Reshaping a minibinder against TonB

A histidine near the end of the target's last strand marked this binding site, with its backbone available for strand pairing and its ring exposed beside it. The target was the energy transducer TonB from Variovorax, possibly a single domain of it, and the binder was an 80-residue miniprotein. All structures and binding changes here were computed predictions, never laboratory measurements.

Target sequence: MAACRDLGTPIFPTLVFPRAAREAHQDGWVILEHDVVDGRMTNIRVVASSPQGMFEESVTTWAPSVYFPLQKDGRGCRRPFVFHNQ

Starting binder: MKTYTIIITTTEDGKFIVEVFRGSNLISISRLDTFDELIEDIRRMFGDEKLAEYIRGQYELAKKRGYNEFFIIYERDDNN

Computed backbone of the complex, before any changes:
Amino acid sequence: MAACRDLGTPIFPTLVFPRAAREAHQDGWVILEHDVVDGRMTNIRVVASSPQGMFEESVTTWAPSVYFPLQKDGRGCRRPFVFHNQ
Amino acid sequence: MKTYTIIITTTEDGKFIVEVFRGSNLISISRLDTFDELIEDIRRMFGDEKLAEYIRGQYELAKKRGYNEFFIIYERDDNN
């Protein structure tokens, strides 16, 4: 399976910090698995998260908006998204 | 409150690239030889020791899991 490396700096809208997590000062993380084809994330799925039910939807609804302008393909990418509220 | 996105990449030679976005705007790119230099850059930029400790913990997990890139979504008050 092709490595998911050297895709370049993505362009993306701000990922929205969930209101419930912000109000509770709840940190967390989501690990996505996905491919990148024609500069876009595809086959997006959550493979792990903590806490469950808090951050997954924010990441999965945002991920299709991410664009990699170099348009290199990637397969089997796993990316942690880590949330911290000061 | 503002959202920052911090993308930390470990290169194949074991060095680091840190890209910092305020909202959707890229505001900083740093290339650093060691993780301690990376942490000092984060401390200088944000003045937030809890963030620095959190990044260190998440980096150690990423290293054990074989992830070479991770995103930190960091919300803060810009008037520190």
């Amino acid at each position: 399976m092709a490595a998911c490396r050297d895709l370049g700096t993505p362009i993306f809208p701000t990922l929205v910090f969930p209101r419930a997590a912000r109000e509770a000062h709840q940190d967390g993380w989501v690990i996505l698995e996905h491919d990148v084809v024609d500069g876009r994330m595809t086959n997006i799925r959550v493979v792990a998260s903590s806490p469950q039910g808090m951050f997954e939807e924010s990441v999965t609804t945002w991920a299709p908006s991410v664009y990699f302008p170099l348009q290199k393909d990637g397969r089997g990418c796993r990316r942690p998204f880590v949330f911290h509220n000061q | 409150m503002k959202t920052y996105t911090i993308i930390i990449t470990t290169t194949e030679d074991g060095k680091f690239i840190v890209e910092v976005f305020r909202g959707s705007n890229l505001i900083s790119i740093s290339r650093l030889d060691t993780f301690d230099e990376l942490i000092e850059d984060i401390r200088r930029m944000f003045g937030d020791e809890k963030l620095a400790e959190y990044i260190r913990g998440q980096y150690e997990l990423a290293k054990k899991r074989g992830y070479n890139e991770f995103f930190i979504i960091y919300e803060r008050d810009d008037n520190n």

The binder's fourth strand paired with TonB from P80 to Q86, its second helix lay alongside, and its first two strands faced TonB's early loop. Each candidate added mutations to the template, the best design so far. Below, target residues are labelled as TonB's, and all others belong to the binder.

1. Against the target, the T10I and Y67F candidate was predicted to perform better than the template. I10, in the first strand, kept the backbone hydrogen bond to TonB's R5. Loop residue 67 had touched TonB's I31, R78 and P80, but as phenylalanine retained only P80. Elsewhere, S24 and D48 gained hydrogen bonds to TonB's T14 and H84, respectively. The mutated residues' own contacts did not explain the gain. Both mutations were carried forward.

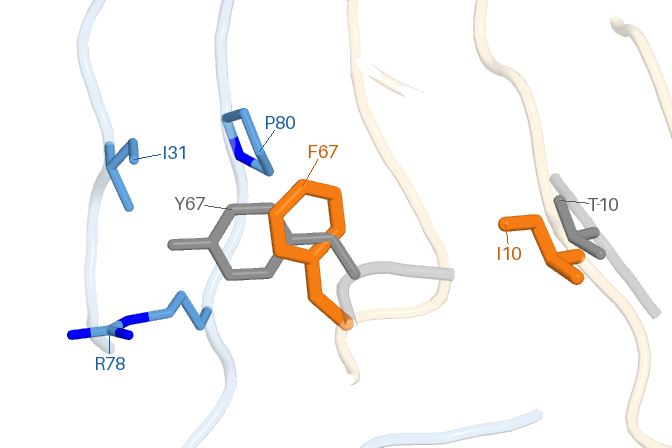
Y67F and T10I are shown with TonB's I31, R78 and P80, with old side chains gray, new ones orange and target residues blue. In every panel, a dashed line is a polar contact in that particular model; the text goes by what most predictions agree on, which may be fewer bonds.

2. With D48E and Y74F, the predicted association seemed to hold. The longer acid at loop position 48 traded a hydrogen bond to TonB's H84 for one to Q86. In the fourth strand, F74 rested against those same two target residues as tyrosine had, suggesting that the hydroxyl was dispensable. The template was unchanged.

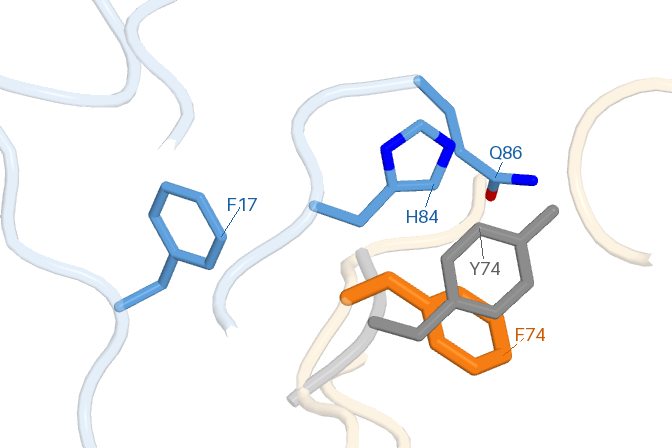
Y74F is shown with TonB's F17, H84 and Q86.

3. With D48E and R76D, predicted binding went down sharply. E48 preserved the aspartate's contacts with TonB's H84 and Q86, but D76, at the end of the fourth strand, only grazed the Q86 that arginine had lain against. Y54 also lost a hydrogen bond to TonB's D27. Since D48E had been tolerated in the previous pairing, the shortening and charge reversal at 76 were the likelier cause. Neither mutation was kept.

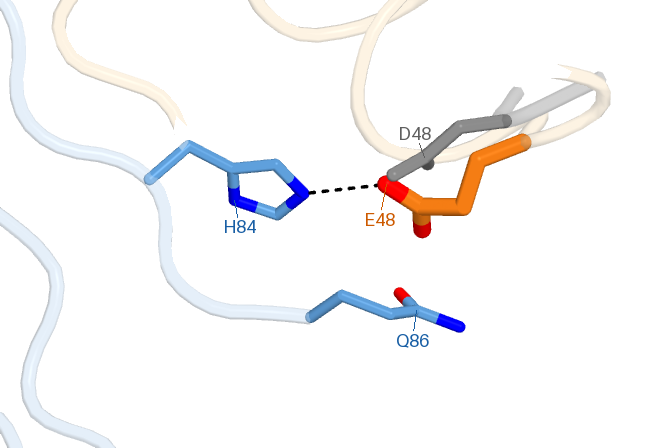
D48E is shown with TonB's H84 and Q86.

4. The Y74T and R76L candidate was flagged as probably looser than the template in the prediction. T74 hydrogen-bonded to the backbone of TonB's H84 but gave up the ring's packing against H84 and Q86. L76 still touched TonB's Q86, though without a positive charge. Losing either the aromatic surface or the charge could have been costly, and both mutations were dropped.

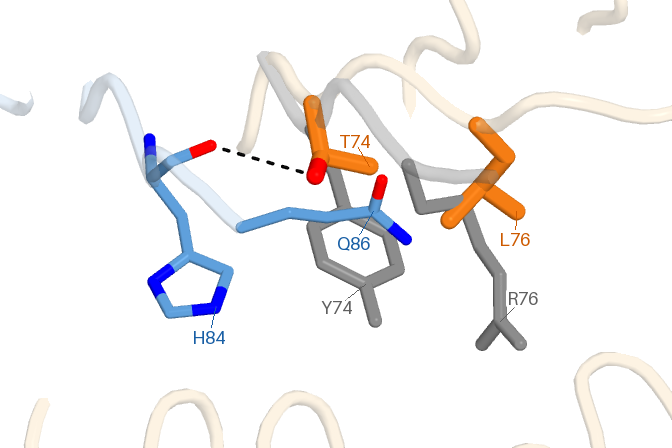
Y74T and R76L are shown with TonB's H84 and Q86.

5. The Y54F and G57R candidate was predicted to outperform the template. Both mutations lay in the second helix. F54 gave up the hydrogen bond to TonB's D27 but stayed nestled against D27, V82 and H84. Position 57 had no steady target contact before or after, although replacing glycine often stabilizes a helix. S24 lost its hydrogen bonds to TonB's F12 and T14 and settled against P13. The credit could not be divided, and the pair entered the template.

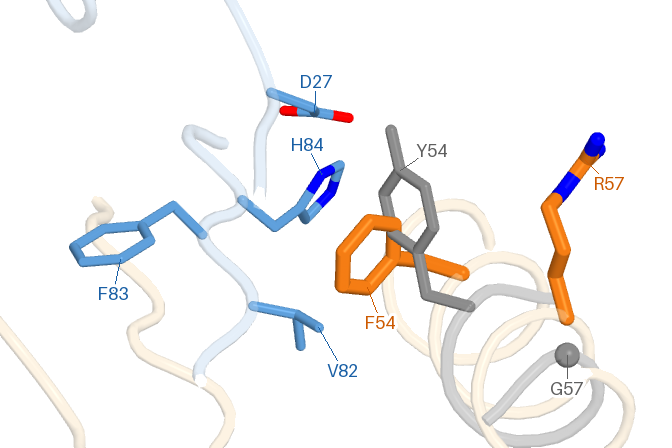
Y54F and G57R are shown with TonB's D27, V82, F83 and H84.

6. With S24Y and K50R, the modelled association deteriorated greatly. Serine in the loop had sat against TonB's P13, whereas the bulky tyrosine only brushed F12 and T14. In the second helix, R50 replaced a marginal contact with TonB's H84 by a hydrogen bond to the Q86 backbone. Tyrosine may have fitted the loop poorly, but neither mutation was tested alone. The template stayed as it was.

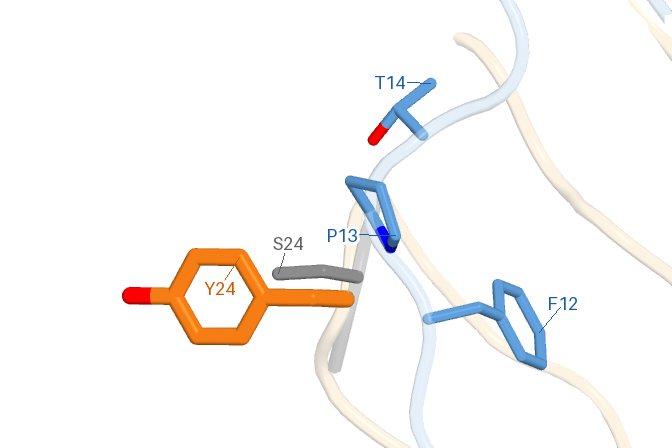
S24Y is shown with TonB's F12, P13 and T14.

7. Predicted binding with I73L and E75D fell steeply. Both fourth-strand residues kept their backbone pairing. L73 still met TonB's L15 and F83 but no longer F81. D75 retained the salt bridge to TonB's R22 and the contact with F17, yet lost its packing against R22 and its hydrogen bond to N85. Isoleucine's branching favors a strand and glutamate reaches farther than aspartate, so either conservative change may have spoiled the fit. Both were discarded.

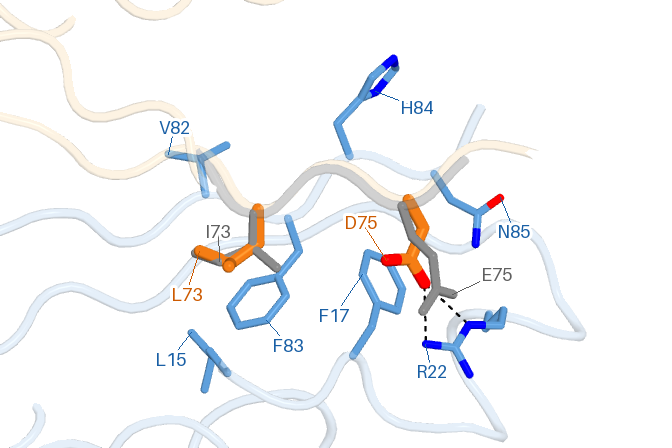
I73L and E75D are shown with TonB's L15, F17, R22, V82, F83, H84 and N85.

8. For T11L and L51Y, the prediction pointed to much looser binding than the template's. In the first strand, L11 lost threonine's faint contact with TonB's R5, and neighboring I10 lost its backbone bond to that arginine. In the second helix, Y51 touched TonB's H84 as leucine had, while I72 lost contact with TonB's V82. A disturbed first strand or an ill-fitting tyrosine could have been responsible. Neither mutation was retained.

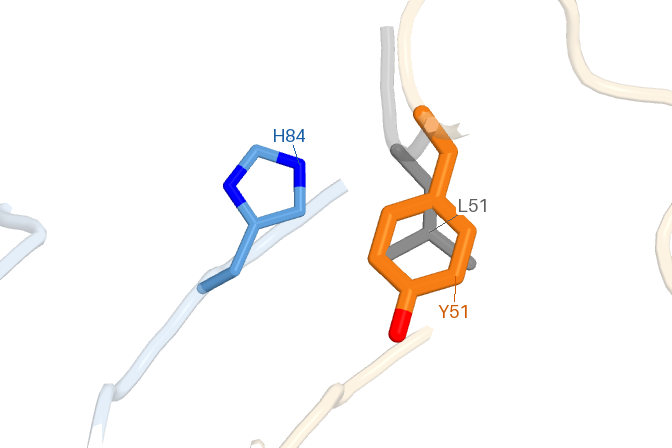
L51Y is shown with TonB's H84.

9. Against the target, the S24P and I72V candidate performed better than the template in the prediction. P24 kept the contact with TonB's P13, and the smaller V72, in the fourth strand, kept that with TonB's V82. F54 additionally reached TonB's F83, while I73 lost TonB's F81 and E75 its bond to TonB's N85. Proline may have stiffened the loop, or valine may have let the helix settle closer. Both mutations were carried forward.

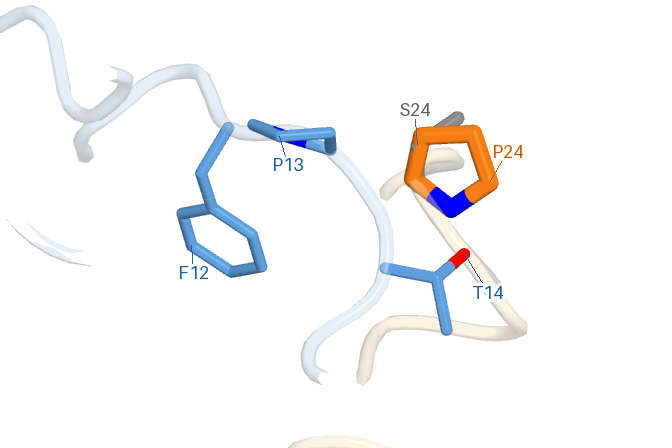
S24P is shown with TonB's F12, P13 and T14.

10. With E12D and L51F, the computed association appeared about the same. Loop residue D12 kept the salt bridge to TonB's R5, though not glutamate's packing against it. F51 took over leucine's contact with TonB's H84. A ring therefore seemed tolerable at 51, which pointed to the tyrosine hydroxyl or T11L as the trouble in candidate 8. The template was not replaced.

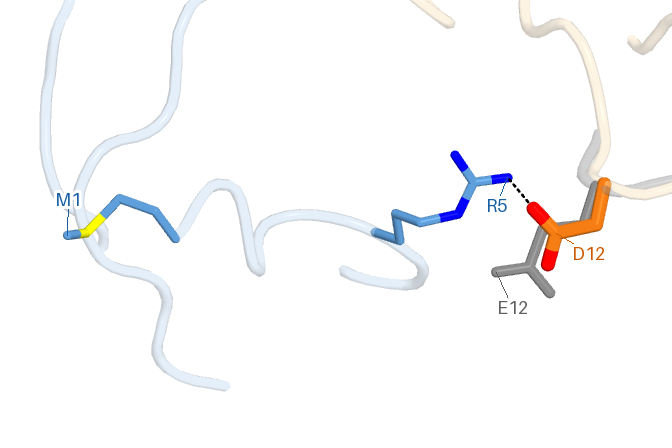
E12D is shown with TonB's M1 and R5.

11. With I10V and N80I, predicted binding stayed put. V10 made the same backbone hydrogen bond to TonB's R5 as isoleucine and threonine, both also branched at the beta carbon. At the binder's tail, I80 lost asparagine's hydrogen bond to TonB's Q86, which suggested that this peripheral bond contributed little. Neither mutation was adopted.

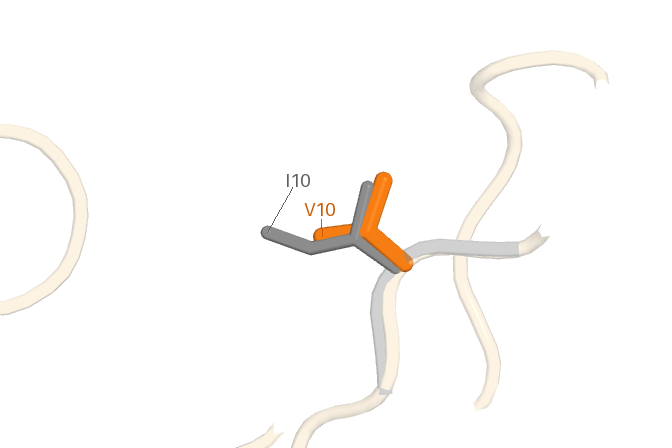
I10V is shown, with no target residue near enough to be drawn.

12. F70Q and E75Y were flagged as probably far looser in predicted binding. Q70, in the fourth strand, exchanged the ring's contact with TonB's P80 for a hydrogen bond to R79. Y75 touched TonB's H84 and Q86 but lost the backbone pairing with them, along with the F17 contact and R22 salt bridge. The binder shifted, and T3, I7 and F21 lost contacts with TonB's early loop. The pair appeared to have loosened both ends of the paired strand and was rejected.

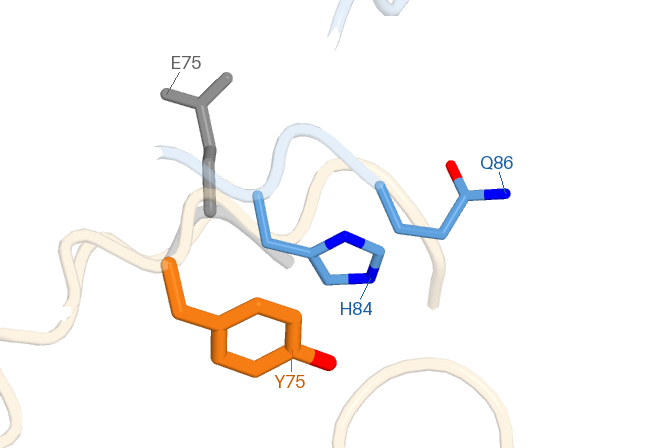
E75Y is shown with TonB's H84 and Q86, with the old binder laid onto the new pose.

13. The E19L and E69D candidate was predicted to perform on par with the template. In the second strand, L19 still touched TonB's T9 but could not hydrogen-bond to it. At the start of the fourth strand, D69 preserved the salt bridge to TonB's R79, so charge seemed to matter more than length there. The template remained.

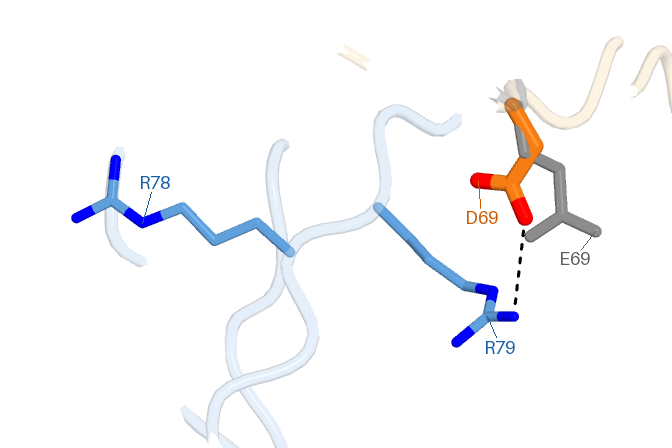
E69D is shown with TonB's R78 and R79.

14. With I10K and G23N, the modelled association seemed to deteriorate. K10 lost the backbone bond to TonB's R5, perhaps because lysine supports a strand less well and shares the arginine's charge. In the loop, glycine had scarcely reached TonB, whereas N23 lay against its F12, P13 and T14 and hydrogen-bonded to the F12 backbone. However, I7 and P24 lost TonB's P10 and P13, respectively. New contacts did not ensure a better candidate, and both mutations were dropped.

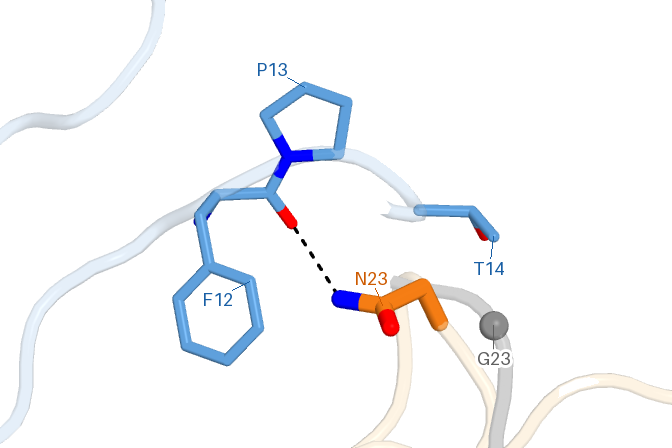
G23N is shown with TonB's F12, P13 and T14.

15. With E19F and F54A, predicted binding went down a long way. F19 touched TonB's T9 without a hydrogen bond, much as the tolerated leucine had. A54 lost the ring's entire contact with TonB's D27, V82, F83 and H84. That emptied patch was the likelier cause, although the bulk of F19 could have contributed. Neither mutation was kept.

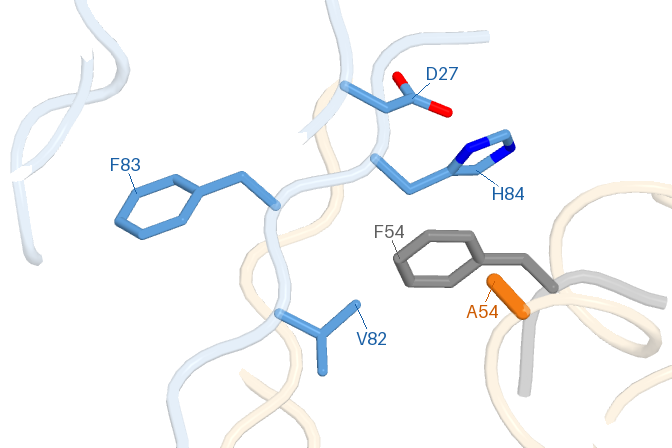
F54A is shown with TonB's D27, V82, F83 and H84.

16. For E12Y and V72Y, the prediction indicated far looser binding. Y12 lay against TonB's R5 but could not form the salt bridge that both acids had made. Y72 still touched TonB's V82, though a large ring may have crowded a space suited to valine or isoleucine. Either could explain the decline, and the template was retained.

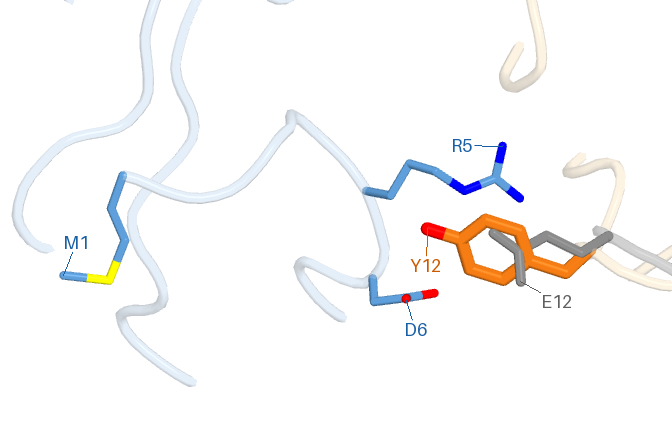
E12Y is shown with TonB's M1, R5 and D6.

The best design was candidate 9, carrying T10I, S24P, Y54F, G57R, Y67F and I72V. It was predicted to bind far better than the start, with a confidently modelled interface in which F67 again touched TonB's I31 and R78 as well as P80.

Final binder: MKTYTIIITITEDGKFIVEVFRGPNLISISRLDTFDELIEDIRRMFGDEKLAEFIRRQYELAKKRGFNEFFVIYERDDNN

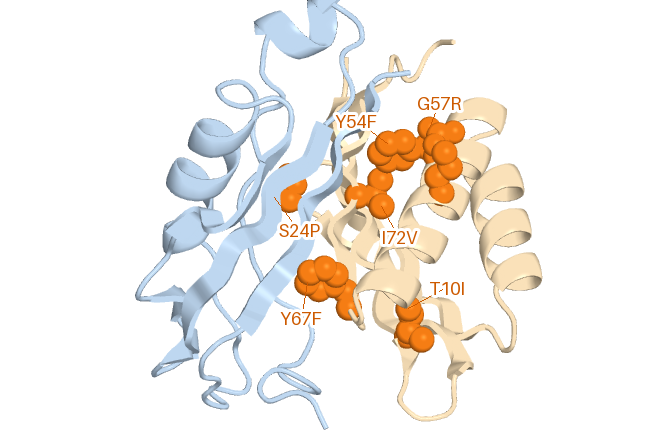
The whole final complex is shown with TonB pale blue, the binder pale orange and side chains differing from the start as orange spheres.

The predictions favored a binder whose fourth strand paired with TonB's P80 to Q86 through the backbones of residues 71, 73 and 75. On one face, F71 met TonB's W62 and F81, and I73 met TonB's L15 and F83. On the other, the favored pattern was phenylalanine at 70, a small branched residue at 72 and a ring at 74. The helix supplied an aromatic residue at 54, over TonB's V82 to H84, and leucine or phenylalanine at 51.

Around that core, the predictions favored acids facing TonB's arginines: either acid at 12 for R5 and at 69 for R79, and glutamate at 75 for R22. They also favored a beta-branched residue at 10, proline at 24 and arginine at 76. Because mutations came in pairs, these preferences remained inferences. The changes to avoid, on the same evidence, were removing those charges, stripping the rings from 54, 70 or 74, and placing tyrosine at 24, 51 or 72. An extra peripheral hydrogen bond was no dependable route to tighter predicted binding.